The target is a carboxypeptidase regulatory-like domain-containing protein from Bacteroidota.

Target sequence: MRKMRTLTIILTLATLATFTSCDCVQNVTGTVIDEQTEQPIQNAHVQKENKENDQADTDDKGNFEIMSISGGIFGCPPMTIIVSKEGYESKTLEIDNAQHETIKLQKIE

Starting nanobody, numbered sequentially like the target: QVQLVESGGGLVQVGGSLRLSCVVSGSFGSVTVMGWYRQAPGKRREMVADILSTGYTNYAGSVKGRFTISRDNAKKTSYLQMNNVKPEDTGVYYCRLDSTDDYWGQGTQVTVSS

Every structure and binding effect described here was predicted by computation, not measured.

## Round 1

L52I/D98E/D102T was expected to hurt binding severely. In the starting nanobody, L52 in CDR2 rested on target V25. In CDR3, D98 formed a salt bridge with target K51 and a hydrogen bond to the backbone of I69, while D102 only grazed the target. The variant could not be placed reliably, so its contacts offered no explanation.

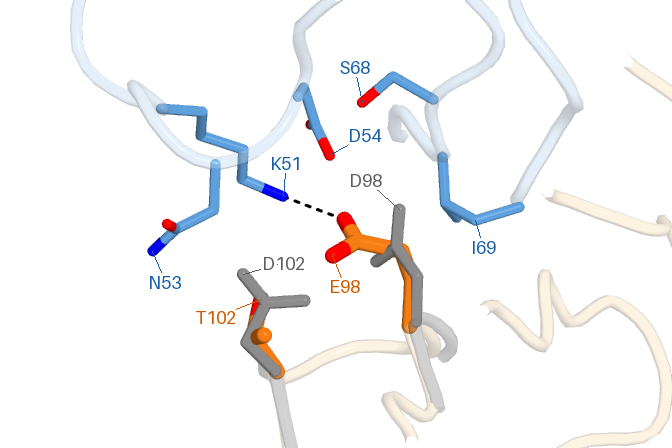
D98E and D102T near target K51, N53, D54, S68 and I69, with old side chains gray, new ones orange and target residues blue. Each close-up shows one of several predicted models, with close polar atoms joined by dashes; the description keeps to bonds found in a majority of the models.

## Round 2

T32Y/L52W was also expected to hurt badly. It put large aromatic rings at CDR1 position 32, which had brushed target I69, and at position 52, over target V25. Crowding was a possible cause, but no dependable complex emerged to show it.

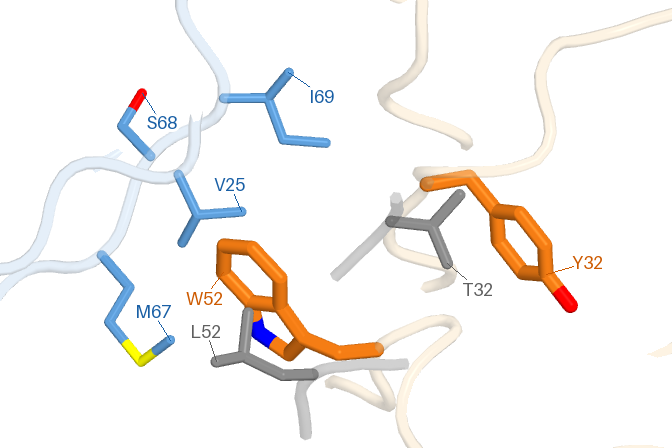
L52W and T32Y with target V25, M67, S68 and I69.

## Round 3

A large loss of binding was predicted for Y56K/N58Q/T100S. In CDR2, Y56 had hydrogen-bonded to target E65 and lain against both E65 and M67. Lysine formed a salt bridge with E65 but packed only against M67. Q58 kept the bond to the target's E65 backbone, and S100 in CDR3 kept the one to D23. The ring may have mattered more than an added charge pair, though no substitution was tested alone.

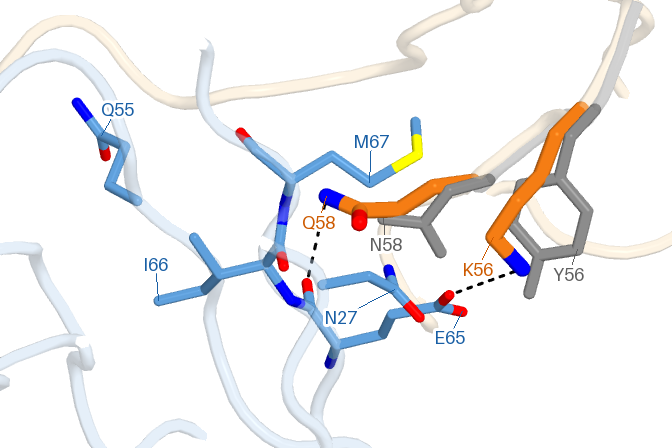
N58Q and Y56K with target N27, Q55, E65, I66 and M67.

## Round 4

S99V/D102N, both in CDR3, was expected to do serious harm. S99 had made only glancing contact with target D23 and I69, and D102 with target K51 and N53. The variant's binding position was uncertain, and such marginal contacts did not explain the loss.

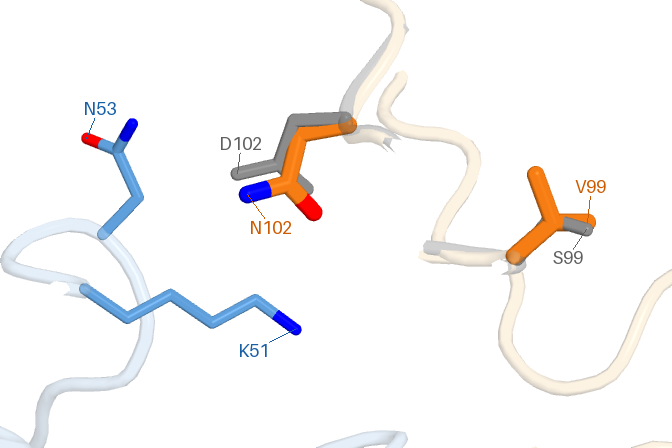
S99V and D102N, overlaid on the earlier design's pose, near target K51 and N53.

## Round 5

With L52W/Y56F/R96N, predicted binding fell sharply. R96 in CDR3 had formed a salt bridge with target D54 and a hydrogen bond to the N53 backbone, whereas the shorter, neutral asparagine held no lasting contact. F56 lost the hydrogen bond to target E65. Although W52 spread from target V25 onto M67, S68 and I69, the nanobody shifted, and its N58 no longer bonded to the E65 backbone. Several polar anchors thus disappeared together.

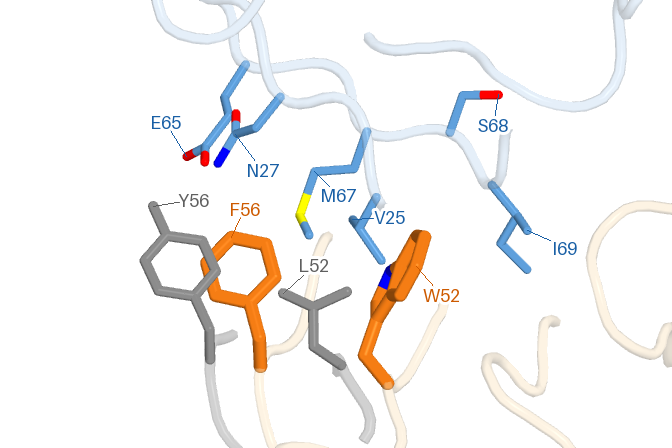
L52W and Y56F with target V25, N27, E65, M67, S68 and I69.

## Round 6

V33I/D98E was expected to help and became the running best. Each substitution added one carbon. I33 in CDR1 still covered target M67 and I69 and now reached S68. E98 retained the salt bridge to target K51 and the bond to the I69 backbone, adding packing and a hydrogen bond at S68. Slightly longer side chains seemed to fit this strand more closely. D98E had also been in round 1, so it was not harmful in every combination.

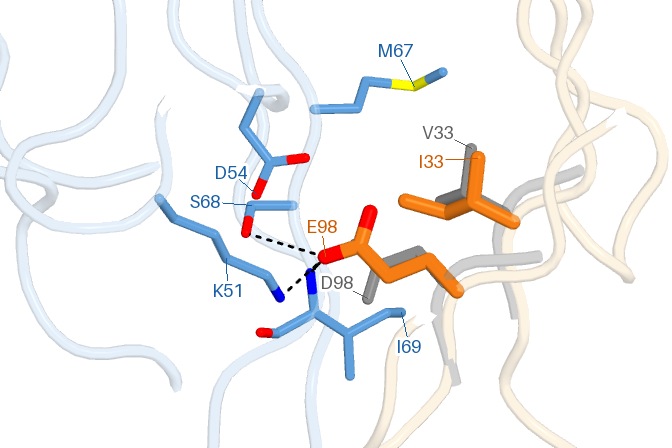
D98E and V33I with target K51, D54, M67, S68 and I69.

## Round 7

Y56D/N58F/T100L was expected to hurt relative to the new running best. Aspartate at 56 lost the tyrosine's contacts and brought a negative charge toward an acidic part of the target. F58 lay on target M67 but could not hydrogen-bond to the E65 backbone. L100 gained packing against target D23, I69 and S70, apparently too little to compensate, and framework residues Y37 and R44 lost contacts as well.

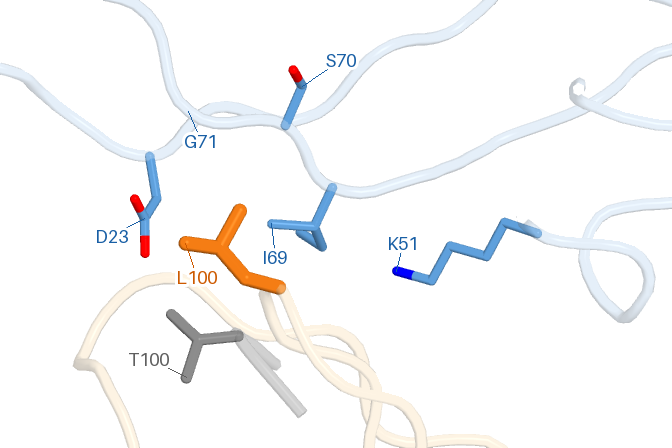
T100L with target D23, K51, I69, S70 and G71.

## Round 8

The prediction for R96Q/S99K was a steep drop in binding. Glutamine removed the charge that had paired with target D54, and lysine added one at a position that only skimmed target I69. No reliable placement was found, leaving the cause open, though this was the second poor result without R96.

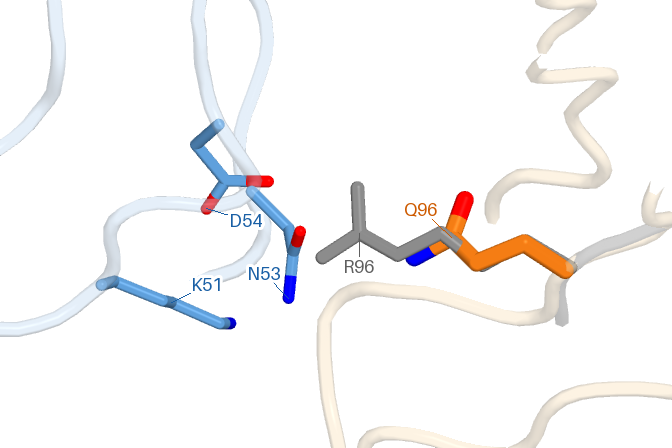
R96Q, overlaid on the earlier design's pose, near target K51, N53 and D54.

## Round 9

Y56F/T100K was expected to hurt. Phenylalanine preserved the packing against target E65 and M67 but lacked the hydroxyl that had bonded to E65. K100 formed no salt bridge with nearby target D23, and the nanobody's D50 lost contact with M67. The result suggested that position 56 needed the hydroxyl as well as the ring.

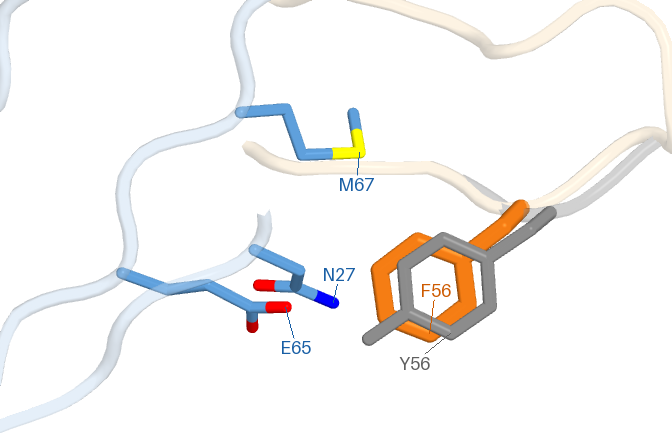
Y56F with target N27, E65 and M67.

## Round 10

For V31I/R96A, the expected damage was large. I31 in CDR1 stayed at the margin of the interface, much like valine, while alanine gave up all of the arginine's contacts with target N53 and D54. The nanobody's D102 picked up a salt bridge to target K51 without rescuing the design. Losing R96 was the likelier cause.

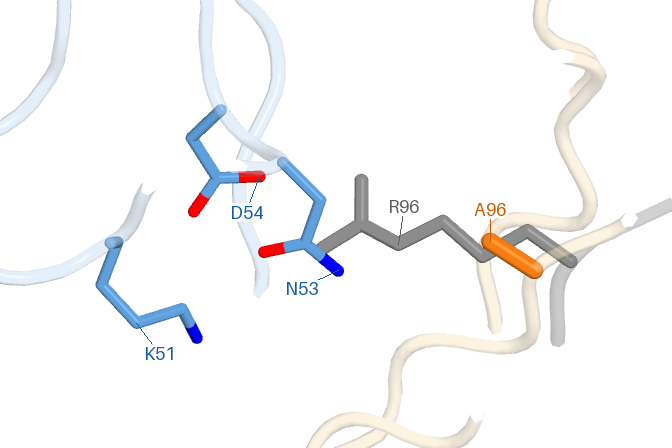
R96A with target K51, N53 and D54.

## Round 11

V31I/L52I/E98L was expected to make little difference, and the running best stayed. I31 remained peripheral, and I52 covered target V25 and M67 as leucine had. L98 kept the packing on target S68 and I69 but lost the hydrogen bonds and the K51 salt bridge. It also removed a negative charge from beside target D54, which may have offset those losses.

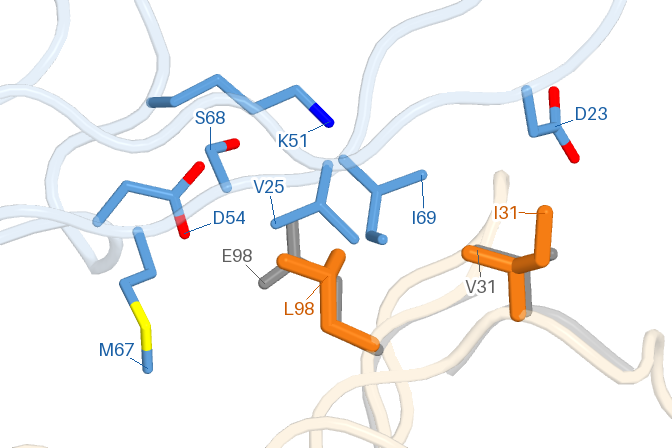
E98L and V31I with target D23, V25, K51, D54, M67, S68 and I69.

## Round 12

V31Y/N58M/T100R left predicted binding about level and was not kept. Y31 settled against target D23, while R100 formed a salt bridge with D23 and hydrogen bonds with target S21. M58 lay along target E65, I66 and M67 but lost the bond to the E65 backbone. Gains and losses may have cancelled, or the new contacts may simply have been worth little.

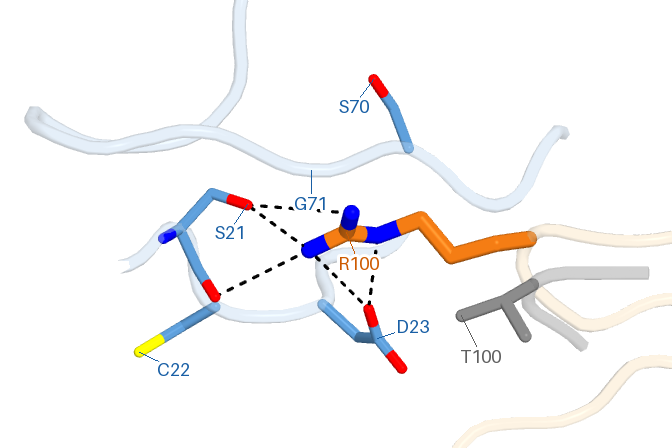
T100R with target S21, C22, D23, S70 and G71.

## Round 13

G29S/L52I/S99T was expected to help and was carried forward. The substituted residues changed little directly: S29 in CDR1 just reached target D23, I52 stayed on V25 and M67, and T99 grazed K51 and I69. Their neighbors gained more, with the nanobody's V31 packing against target D23 and C24, and its E98 against K51. Less flexible residues may have steadied the loops, but no single substitution could be credited.

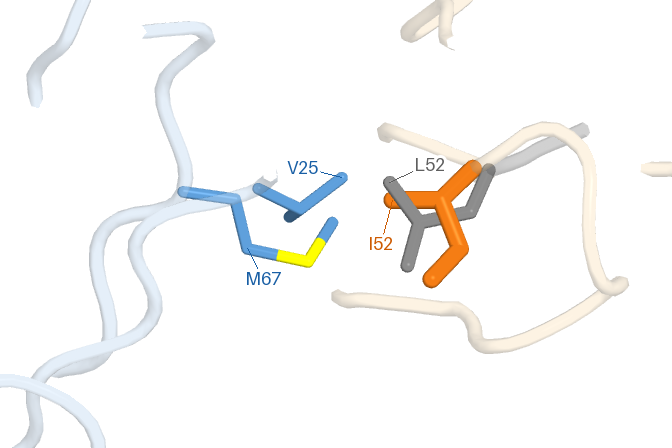
L52I with target V25 and M67.

## Round 14

No real change was expected from V31L/T32N/E98L, so the round 13 design remained the running best. L31 extended its packing from target D23 and C24 to V25, and N32 only brushed target I69. L98 again traded its polar bonds for packing alone. As in round 11, the salt bridge to target K51 appeared dispensable.

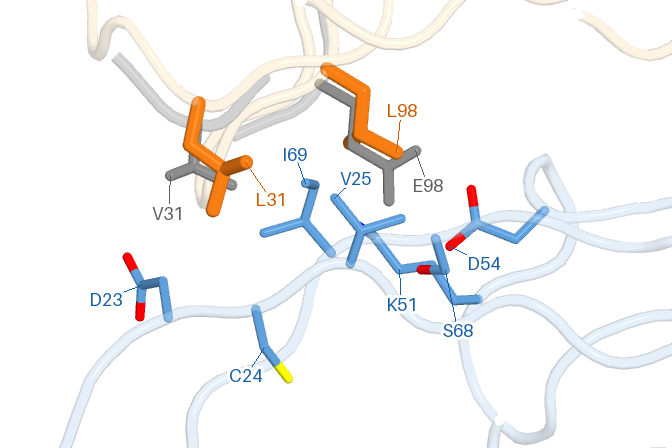
E98L and V31L with target D23, C24, V25, K51, D54, S68 and I69.

## Round 15

T32N/T57A/E98N was expected to help, and it replaced the running best. N32 remained marginal, and CDR2 position 57 had no lasting target contact before or after. The clear change was at 98, where asparagine left target S68 and I69 and hydrogen-bonded to both K51 and D54. A neutral amide can donate and accept hydrogen bonds, so it plausibly suited this oppositely charged pair better than glutamate, which attracted one and repelled the other. Its effect was not isolated, however.

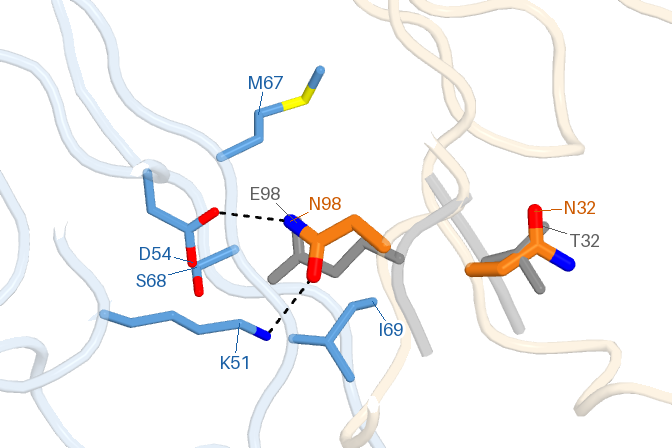
E98N and T32N with target K51, D54, M67, S68 and I69.

## Round 16

V31L/Y56R/N98Q was expected to hurt greatly. L31 again reached target V25, and Q98 kept the bonds to target K51 and D54 while adding contacts with S68 and I69. Arginine at 56 formed a salt bridge with target E65 but lost the tyrosine's packing on E65 and M67, and the backbone of the nanobody's T99 lost its bond to K51. Since V31L had been tolerated in round 14, and round 3 had fared similarly without Y56, the missing tyrosine was the main suspect.

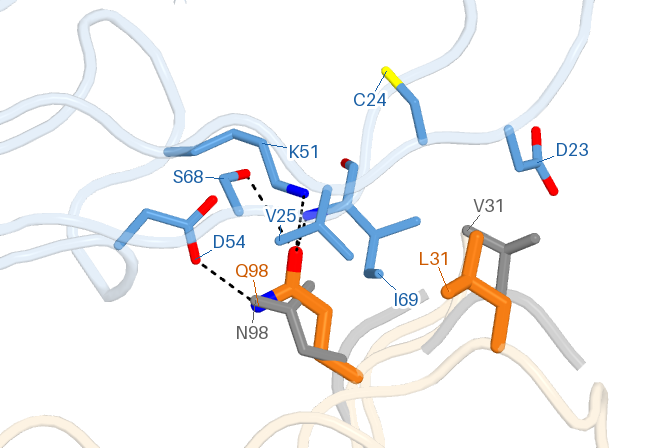
N98Q and V31L with target D23, C24, V25, K51, D54, S68 and I69.

## What the predictions favored

The round 15 design was the best overall, with a confidently modelled interface and far better predicted binding than the start. It carried G29S/T32N/V33I/L52I/T57A/D98N/S99T.

Final sequence: QVQLVESGGGLVQVGGSLRLSCVVSGSFSSVNIMGWYRQAPGKRREMVADIISTGYANYAGSVKGRFTISRDNAKKTSYLQMNNVKPEDTGVYYCRLNTTDDYWGQGTQVTVSS

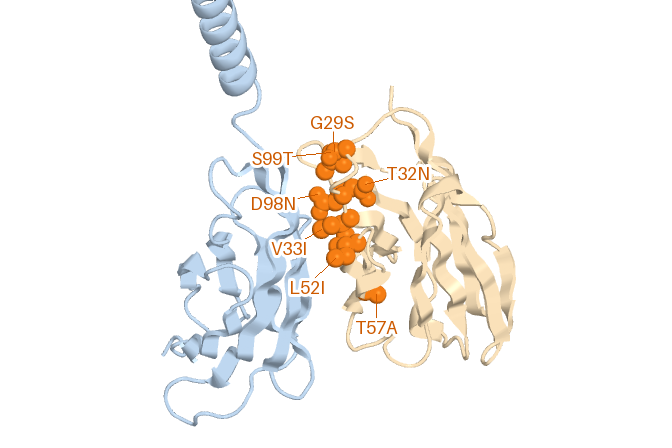
The final complex, with the target pale blue, the nanobody pale orange and side chains that differ from the start as orange spheres.

The predictions most consistently favored the nanobody's Y56, against target E65 and M67, and R96, against target N53 and D54. Every variant replacing either fared worse, although each also carried other substitutions.

Between these anchors, they favored medium-sized aliphatic side chains at 33 and 52, covering target V25, M67 and I69. Position 98 tolerated several chemistries, with the best design using asparagine to bridge target K51 and D54. N58 supplied a backbone hydrogen bond at target E65, and the untested framework residues Y37, R44 and W104 contacted target N53 and H45.

The predictions argued against tryptophan at 52, against trading the tyrosine at 56 for a charge, and against shorter neutral residues at 96. Both variants altering D102 also fared badly, for unclear reasons. Larger side chains at 31 and 100 often added contacts near target D23, but never came with a predicted gain.